# A nanobody against a translation elongation factor-like protein

The starting design was a nanobody (VHH) that laid its three binding loops, CDR1 to CDR3, across the strands and adjoining loops of a translation elongation factor-like protein from unclassified Candidatus Micrarchaeota. All structures and binding effects described here were computed, not measured.

Target, possibly a single domain: MEKTEVGKVFNYFAKIGVAAINLTGDLKAGNRIYVESSEPFEQTVESMQIEHETVREAKAGDGIGMKMAKPCHKGNRIYKIVE

Starting design: EVQLQASGGGLVQAGGSLRLSCAASGRGAGGPATAWFRQAPGKEREFVTAIRWIGGSTSYTDSVKGRFTISRDNAKNTVYLEMNSLKPEDTAVYYCATSRGFIDRPADWERDADYWGQGTQVTVSS

Modelled complex:
């Protein structure tokens, strides 16, 4: 599996299942990501939020909100899976 | 690009109140957090308070807790700083700042903030 780091979790809001993520690479809806948490997992990016707007694309440098399939925490790395 | 307009400063007597505004405009206006900093003559710019978009959390430097309140009006892309029980040591130019990304510590804002307003003068007379 080839993957490229595209972000790092800044915070995780367990009540709503959303991670705040600082991106270091570009990301768009439909991309597959690998979350390097204590129990690593993969998911598809379905949507992202910048401020209170849903976006389908985000770029390096952006802080985004994303619904996560499983819990994560501050410092976890996010990778985009390249296929 | 984002432009930040800080306003609401002025001259007030000790014990008085002021409300500052930080209005964001332009493509991609606002960001995941807005912070207020202040700089008194001869001093380094210091963190005052911040509010985050996700979670809505606020933080305050110790010297303003209980006296200052930060709030946000999403419809206007404006952040407010309500300053009560003002003291002469609150005299400073107040700046607002935003970033496209999340900024962890107050000390990181000077390095990592993407946009800074021009500031508004607050003067508190004794």
């Amino acid at each position: 599996m080839e993957k490229t780091e595209v972000g790092k979790v800044f915070n995780y809001f367990a009540k709503i299942g959303v991670a705040a993520i600082n991106l270091t690479g570009d990301l768009k809806a439909g991309n597959r990501i690998y979350v390097e948490s204590s129990e690593p997992f993969e998911q598809t990016v379905e949507s992202m939020q910048i401020e209170h707007e849903t976006v389908r694309e985000a770029k390096a440098g952006d802080g985004i909100g994303m619904k996560m399939a499983k819990p994560c925490h501050k410092g976890n790395r996010i990778y985009k899976i390249v296929e | 690009e984002v432009q930040l307009q800080a306003s609401g400063g002025g001259l007030v007597q000790a014990g008085g109140s002021l409300r500052l505004s930080c209005a964001a405009s332009g493509r991609g206006a606002g960001g995941p957090a807005t912070a207020w900093f202040r700089q008194a003559p001869g001093k380094e710019r210091e963190f005052v308070t911040a509010i985050r978009w996700i979670g809505g959390s606020t933080s305050y430097t110790d010297s303003v807790k209980g006296r200052f309140t930060i709030s946000r009006d999403n419809a206007k892309n404006t952040v407010y700083l309500e300053m009560n029980s003002l003291k002469p040591e609150d005299t400073a130019v107040y700046y607002c700042a935003t970033s496209r990304g999340f900024i962890d510590r107050p000390a990181d804002w000077e390095r990592d903030a993407d946009y800074w307003g021009q500031g508004t003068q607050v003067t508190v007379s004794s």

Numbering is sequential along each chain, without an antibody scheme. In CDR3, Arg100 formed a salt bridge with target Asp62, and both it and Gly101 hydrogen-bonded to the nearby target backbone. Phe102 lay against target Phe10, Ala20, Ile21, Asn22 and Gly63, while Asp104 paired with target Lys74. In CDR2, Arg52 rested on target Phe10, Trp53 on target Glu51 and His52, and Ile54 on target Phe13. The backbone of CDR1's Gly31 hydrogen-bonded to target Glu51.

Each round changed the current lead, the best design so far.

## Round 1: Gly30→Asn, Arg100→Ala

Introduced into the starting design, Gly30→Asn and Arg100→Ala produced a large loss in predicted binding. No reliable pose emerged. Gly30 had only grazed target Glu51, whereas Arg100 had bonded to target Asp62 and the backbone of Ala60. Alanine lacks that reach and charge, making it the likelier cause.

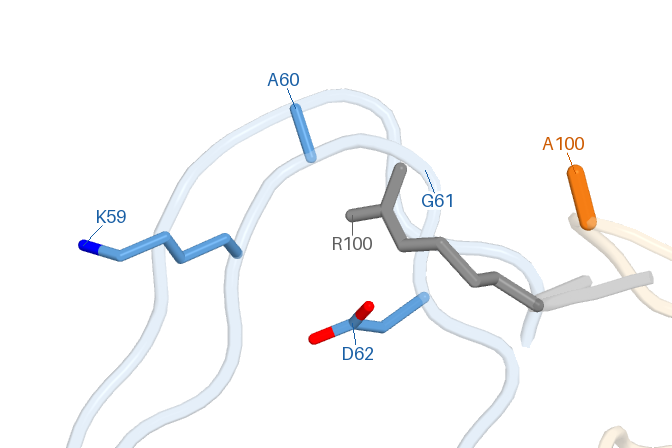
Arg100→Ala, overlaid on the earlier pose, near target Lys59 to Asp62, with the old side chain gray, the new orange and target residues blue. The close-ups each come from a single predicted structure, whose polar contacts are dashed; the text follows the consensus of the predictions, so the two can differ.

## Round 2: Ile54→Met, Phe102→Met

With Ile54→Met and Phe102→Met, predicted binding moved downward. Met54 reached beyond target Phe13 to Val18, Ala20 and Gly65, while Met102 lost target Ile21. A flexible chain may cover this strand surface less well than a flat ring.

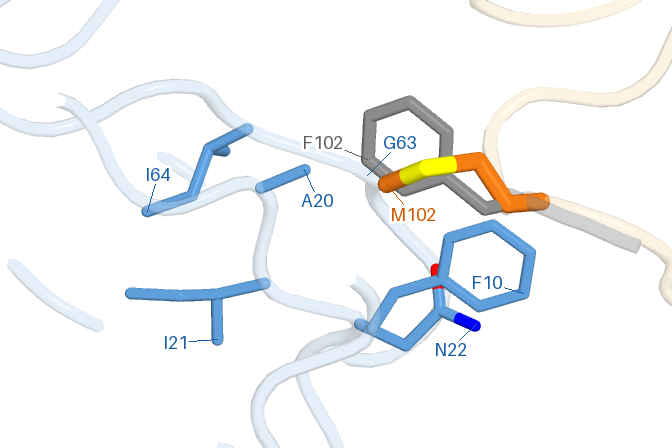
Phe102→Met beside target Phe10, Ala20, Ile21 and Asn22.

## Round 3: Gly30→Arg, Gly31→Ser, Ile54→Val, Phe102→Leu

Gly30→Arg, Gly31→Ser, Ile54→Val and Phe102→Leu were together expected to lower affinity. Arg30 gained a salt bridge with target Glu53, Ser31 kept the backbone bond, and Val54 added target Ala20. Leu102, however, no longer packed against target Ile21 or Asn22, which may have outweighed those gains.

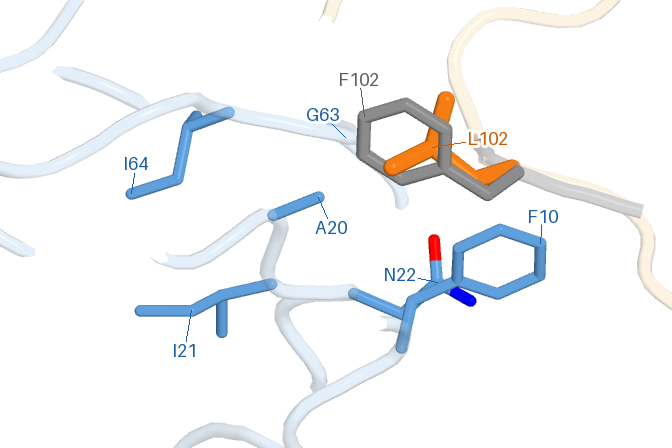
Phe102→Leu beside target Phe10, Ala20, Ile21 and Asn22.

## Round 4: Gly31→Ser, Asp104→Glu

Gly31→Ser and Asp104→Glu seemed, in the model, to enhance affinity, and the variant became the current lead. Both positions kept their contacts, including the salt bridge to target Lys74. Nearby, Trp53 gained target Gln49 and Ile50, and Ile54 gained target Ala20. The loops may have settled closer, though neither change could be credited alone.

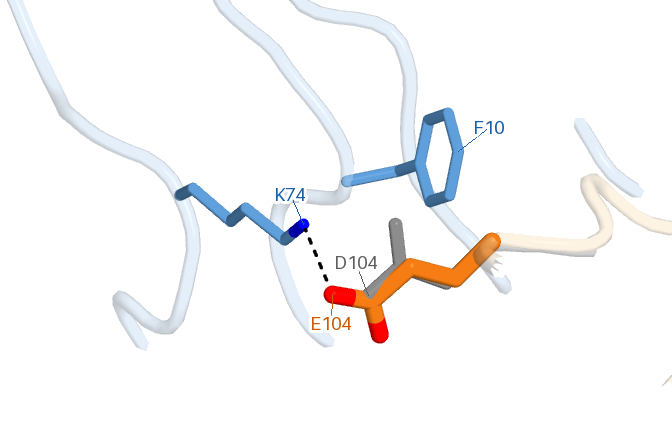
Asp104→Glu beside target Phe10 and Lys74.

## Round 5: Arg52→Ile

Arg52→Ile likely made the nanobody a tighter binder by prediction, and it was carried forward. Like arginine, isoleucine lay on target Phe10, but it brought no charge to that aromatic surface, a plausible advantage. Binder Pro32 gained target Gly63, while Arg100 lost packing against target Asp62 and Glu104 against target Phe10.

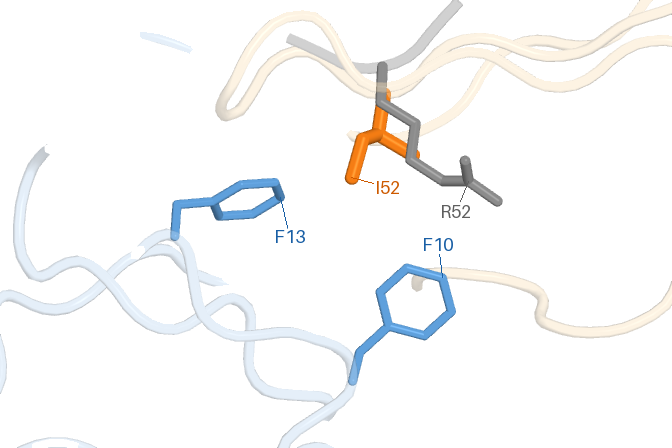
Arg52→Ile beside target Phe10 and Phe13.

## Round 6: Thr34→Ser, Trp53→Tyr, Gly55→Ala, Ser99→Thr

Introduced into the current lead, Thr34→Ser, Trp53→Tyr, Gly55→Ala and Ser99→Thr produced a gain in predicted binding, and all were kept. Ala55 settled onto target Phe13, which glycine had only brushed, so its methyl group may have helped. Tyr53 touched only target Glu51, where tryptophan had spanned Gln49 to His52. Positions 34 and 99 made no lasting target contact.

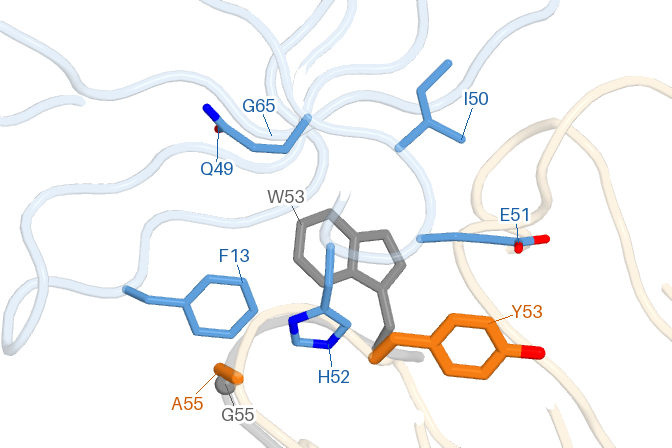
Trp53→Tyr and Gly55→Ala near target Phe13 and Gln49 to His52.

## Round 7: Tyr53→Leu, Ala55→Phe, Arg100→His, Phe102→Asp

After Tyr53→Leu, Ala55→Phe, Arg100→His and Phe102→Asp, computed binding went sharply downward. The model found no dependable pose. Histidine, short and mostly neutral, was a poor substitute for arginine at target Asp62, and aspartate would have put charge on a largely nonpolar patch. The CDR2 changes could also have contributed.

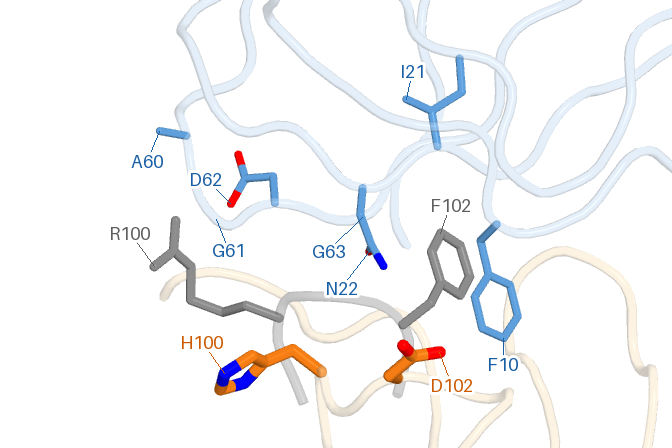
Phe102→Asp and Arg100→His, overlaid on the earlier pose, near target Phe10, Ile21 and Asp62.

## Round 8: Tyr53→Gln, Ser57→Asn

Tyr53→Gln and Ser57→Asn were expected to lower affinity greatly. Gln53 traded the ring's contact with target Glu51 for a backbone hydrogen bond to target His52. Asn57 only skimmed target Asn11 and Phe13, whereas serine had sat against Phe13. Lost packing at either site was a plausible cause.

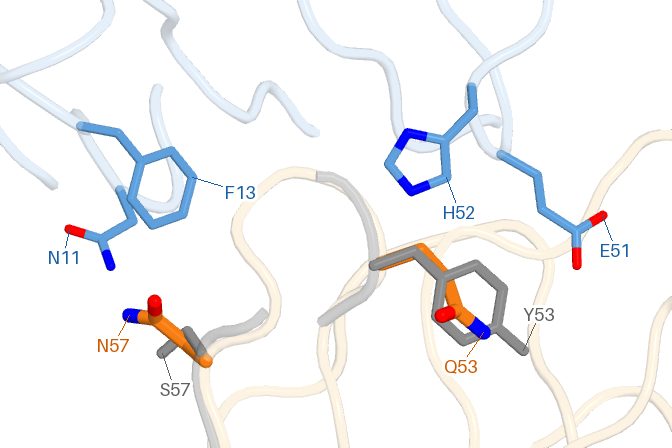
Tyr53→Gln and Ser57→Asn near target Asn11, Phe13, Glu51 and His52.

## Round 9: Ser57→Met, Phe102→Met

Ser57→Met and Phe102→Met appeared to diminish predicted affinity severely. Met57 lay on target Phe10 instead of Phe13, and Ala55 also left Phe13. Met102 lost target Ile64, which phenylalanine reached in the current lead. New contacts from Tyr53 to target His52 and Ile54 to target Ile64 evidently did not compensate.

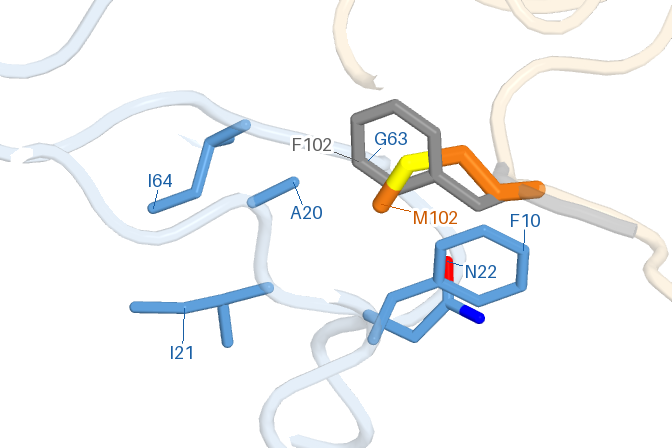
Phe102→Met beside target Phe10, Ile21 and Ile64.

## Round 10: Tyr53→Arg, Glu104→Asp

Tyr53→Arg and Glu104→Asp likely made a much looser binder, as modelled. Arg53 kept target Glu51 and added packing and a hydrogen bond with target His52. Asp104 retained the bridge to target Lys74 and shifted its packing to target Phe10. These contacts did not explain the drop.

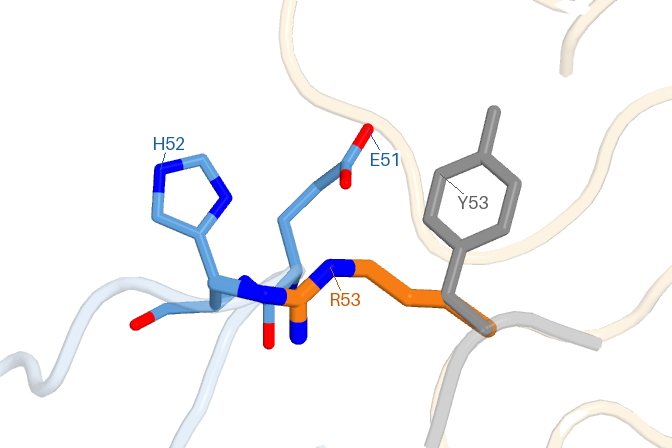
Tyr53→Arg beside target Glu51 and His52.

## Round 11: Ile52→Phe, Phe102→Gln

Placed in the current lead, Ile52→Phe and Phe102→Gln produced a large loss in computed binding. No trustworthy pose was found. Both original residues had touched target Phe10, so added bulk at 52, a polar amide at 102, or both may have disrupted that patch.

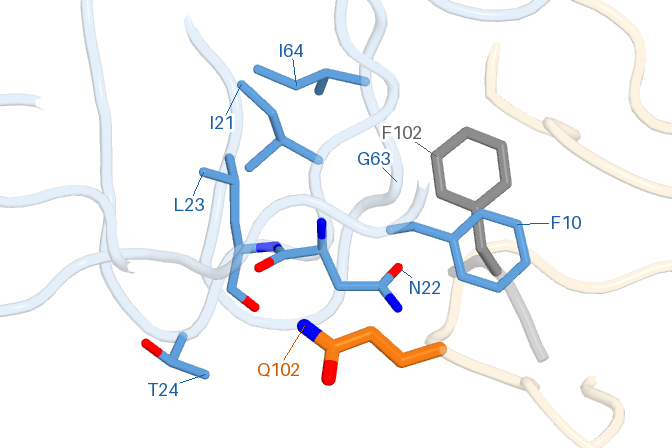
Phe102→Gln, overlaid on the earlier pose, near target Phe10, Ile21 and Asn22.

## Round 12: Phe102→Trp

With Phe102→Trp alone, predicted binding turned steeply downward. Tryptophan kept all of phenylalanine's partners and added hydrogen bonds to the backbone of target Ile21 and Ile64. The contacts therefore offered no explanation, although the larger ring may have strained a site that suited phenylalanine closely.

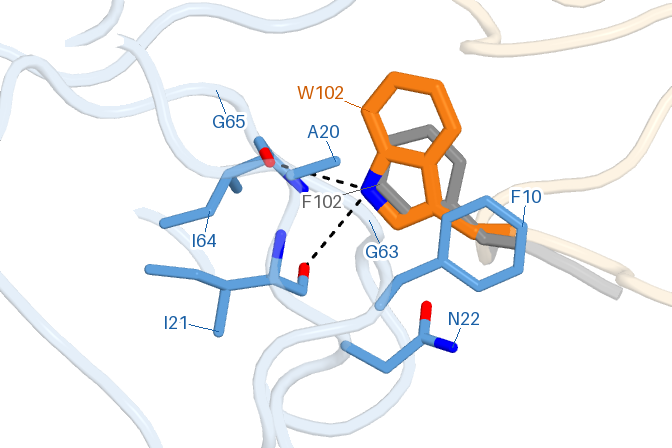
Phe102→Trp beside target Phe10, Ile21 and Ile64.

## Round 13: Ser31→Thr, Tyr53→Arg

Ser31→Thr and Tyr53→Arg were expected to reduce affinity substantially. Arg53 touched target Glu51 and His52, but Thr31 lost the backbone bond to Glu51. Framework Arg72 also lost a salt bridge to that glutamate, Pro32 left target Gly63, and Ile52 left target Phe10. Such scattered losses suggested that the loops had shifted.

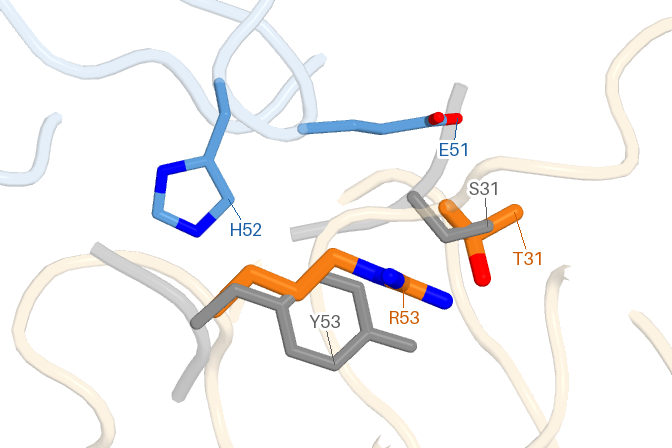
Tyr53→Arg and Ser31→Thr beside target Glu51 and His52.

## Round 14: Tyr53→Met, Ile54→Thr

Tyr53→Met and Ile54→Thr seemed to diminish modelled affinity markedly. Position 53 still touched target Glu51, and position 54 target Phe13, so the contacts left the result unexplained. Losing a rigid ring, or bringing a hydroxyl to a nonpolar surface, may have mattered.

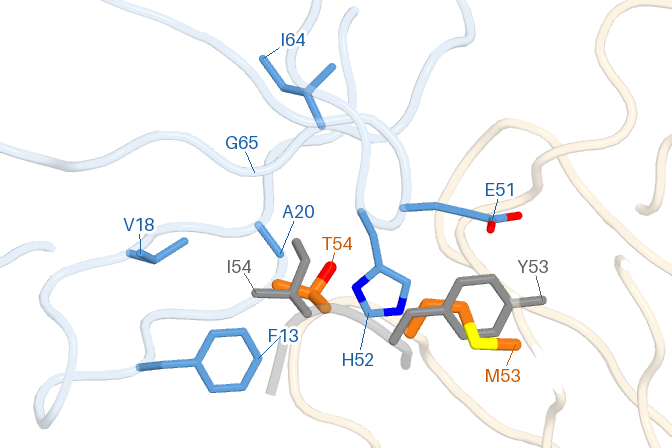
Ile54→Thr and Tyr53→Met near target Phe13, Val18, Glu51 and His52.

## Round 15: Ile52→Leu, Gly101→Pro, Phe102→Tyr, Glu104→Tyr

Ile52→Leu, Gly101→Pro, Phe102→Tyr and Glu104→Tyr likely gave a far looser binder in the prediction. Its placement was uncertain. Proline would have constrained the backbone where Gly101 passed close to target Gly61 to Gly63, and Tyr102 would have needed room for a hydroxyl. No single cause could be isolated.

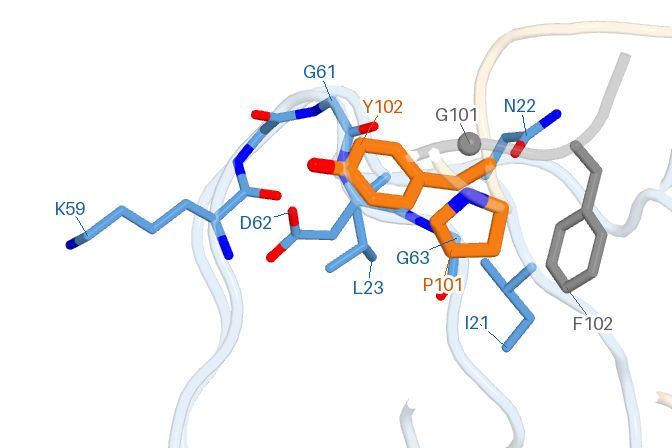
Phe102→Tyr and Gly101→Pro, overlaid on the earlier pose, near target Ile21, Asn22 and Gly61 to Gly63.

## Round 16: Ala33→Met, Asp114→Thr

Added to the current lead, Ala33→Met and Asp114→Thr produced a gain in predicted binding, and both were retained. Neither position, in CDR1 and CDR3 respectively, steadily touched the target before or after. Ile52 gained target Phe13, hinting at an indirect effect on how the loops were supported.

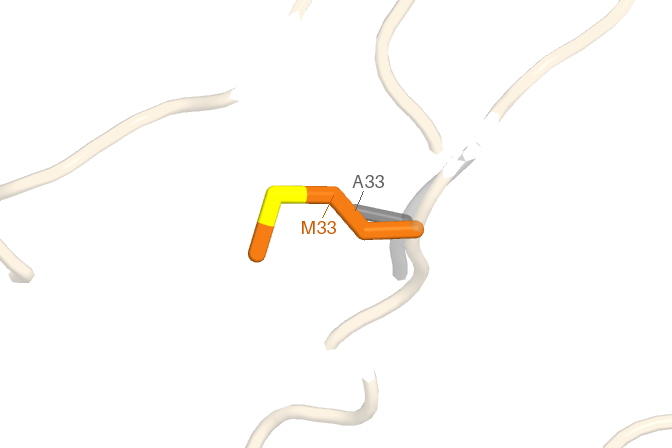
Ala33→Met, with no target residue close enough to be drawn.

## Round 17: Glu104→Ala

With Glu104→Ala, predicted binding stayed about level, and the current lead kept its glutamate. Alanine preserved contact with target Phe10 but gave up the salt bridge to target Lys74. That bridge apparently contributed little, as is common when water competes for both charges.

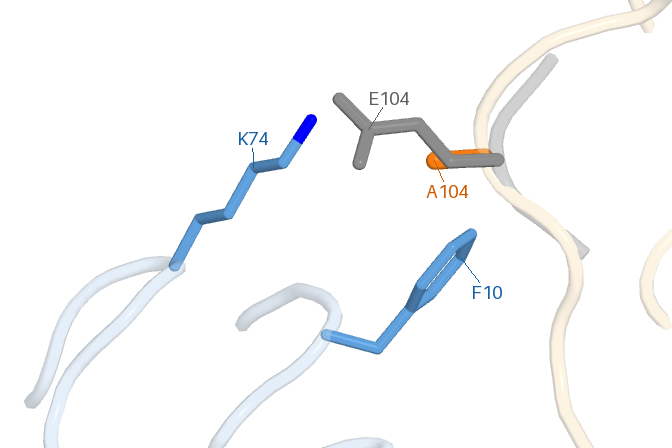
Glu104→Ala beside target Phe10 and Lys74.

## Round 18: Ser31→Asn, Phe102→Pro

Ser31→Asn and Phe102→Pro were expected to lower affinity drastically. The model could not place the variant reliably. Proline lacked both the aromatic ring and the backbone NH available for bonding to target Asn22, while Asn31 may have disturbed the bond to target Glu51.

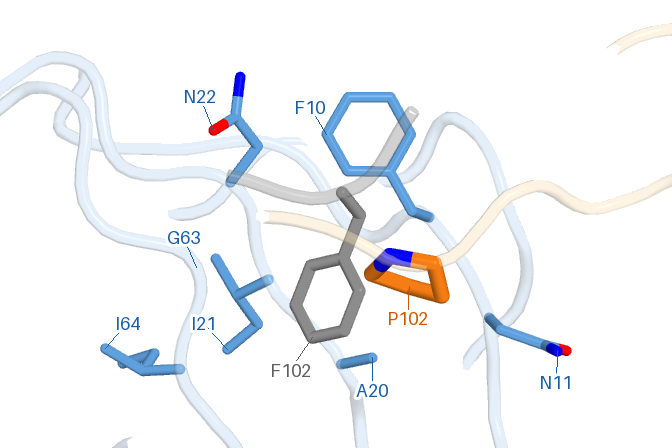
Phe102→Pro beside target Phe10, Ala20, Ile21 and Asn22.

## The final design

The best design came from round 16 and combined the changes of rounds 4, 5, 6 and 16. It was predicted to bind far better than the starting design, with a confidently modelled interface.

Final design: EVQLQASGGGLVQAGGSLRLSCAASGRGAGSPMSAWFRQAPGKEREFVTAIIYIAGSTSYTDSVKGRFTISRDNAKNTVYLEMNSLKPEDTAVYYCATTRGFIERPADWERDATYWGQGTQVTVSS

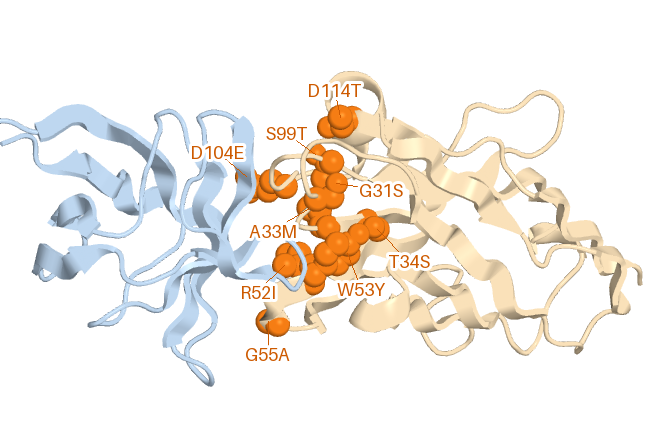
The whole final complex, target pale blue and binder pale orange, with side chains that differ from the start as orange spheres.

## What the target wants from a binder

The predictions favored phenylalanine at binder position 102, covering target Phe10, Ala20 to Asn22, Gly63 and Ile64. Every variant replacing it fared worse, though only tryptophan was tested alone. They also favored keeping Arg100 for target Asp62 and the neighboring backbone, with Gly101 beside it.

In CDR2, the predictions preferred compact nonpolar residues: Ile52 on target Phe10 and Phe13, Ile54 on target Val18 and Gly65, and Ala55, with the small Ser57, on target Phe13. Target Glu51 was best served by Tyr53, the Ser31 backbone and framework Arg72, while framework Asn74 rested on target His52. Nonaromatic residues at 53 always accompanied large predicted losses, but never as the only change. Position 104 tolerated losing its charge.

The predictions thus argued against resizing Phe102, making it polar, shortening Arg100, enlarging Ser57 or restoring arginine at 52. Extra hydrogen bonds and salt bridges did not reliably improve predicted binding, and close fit on the target's nonpolar strand surface appeared to matter more.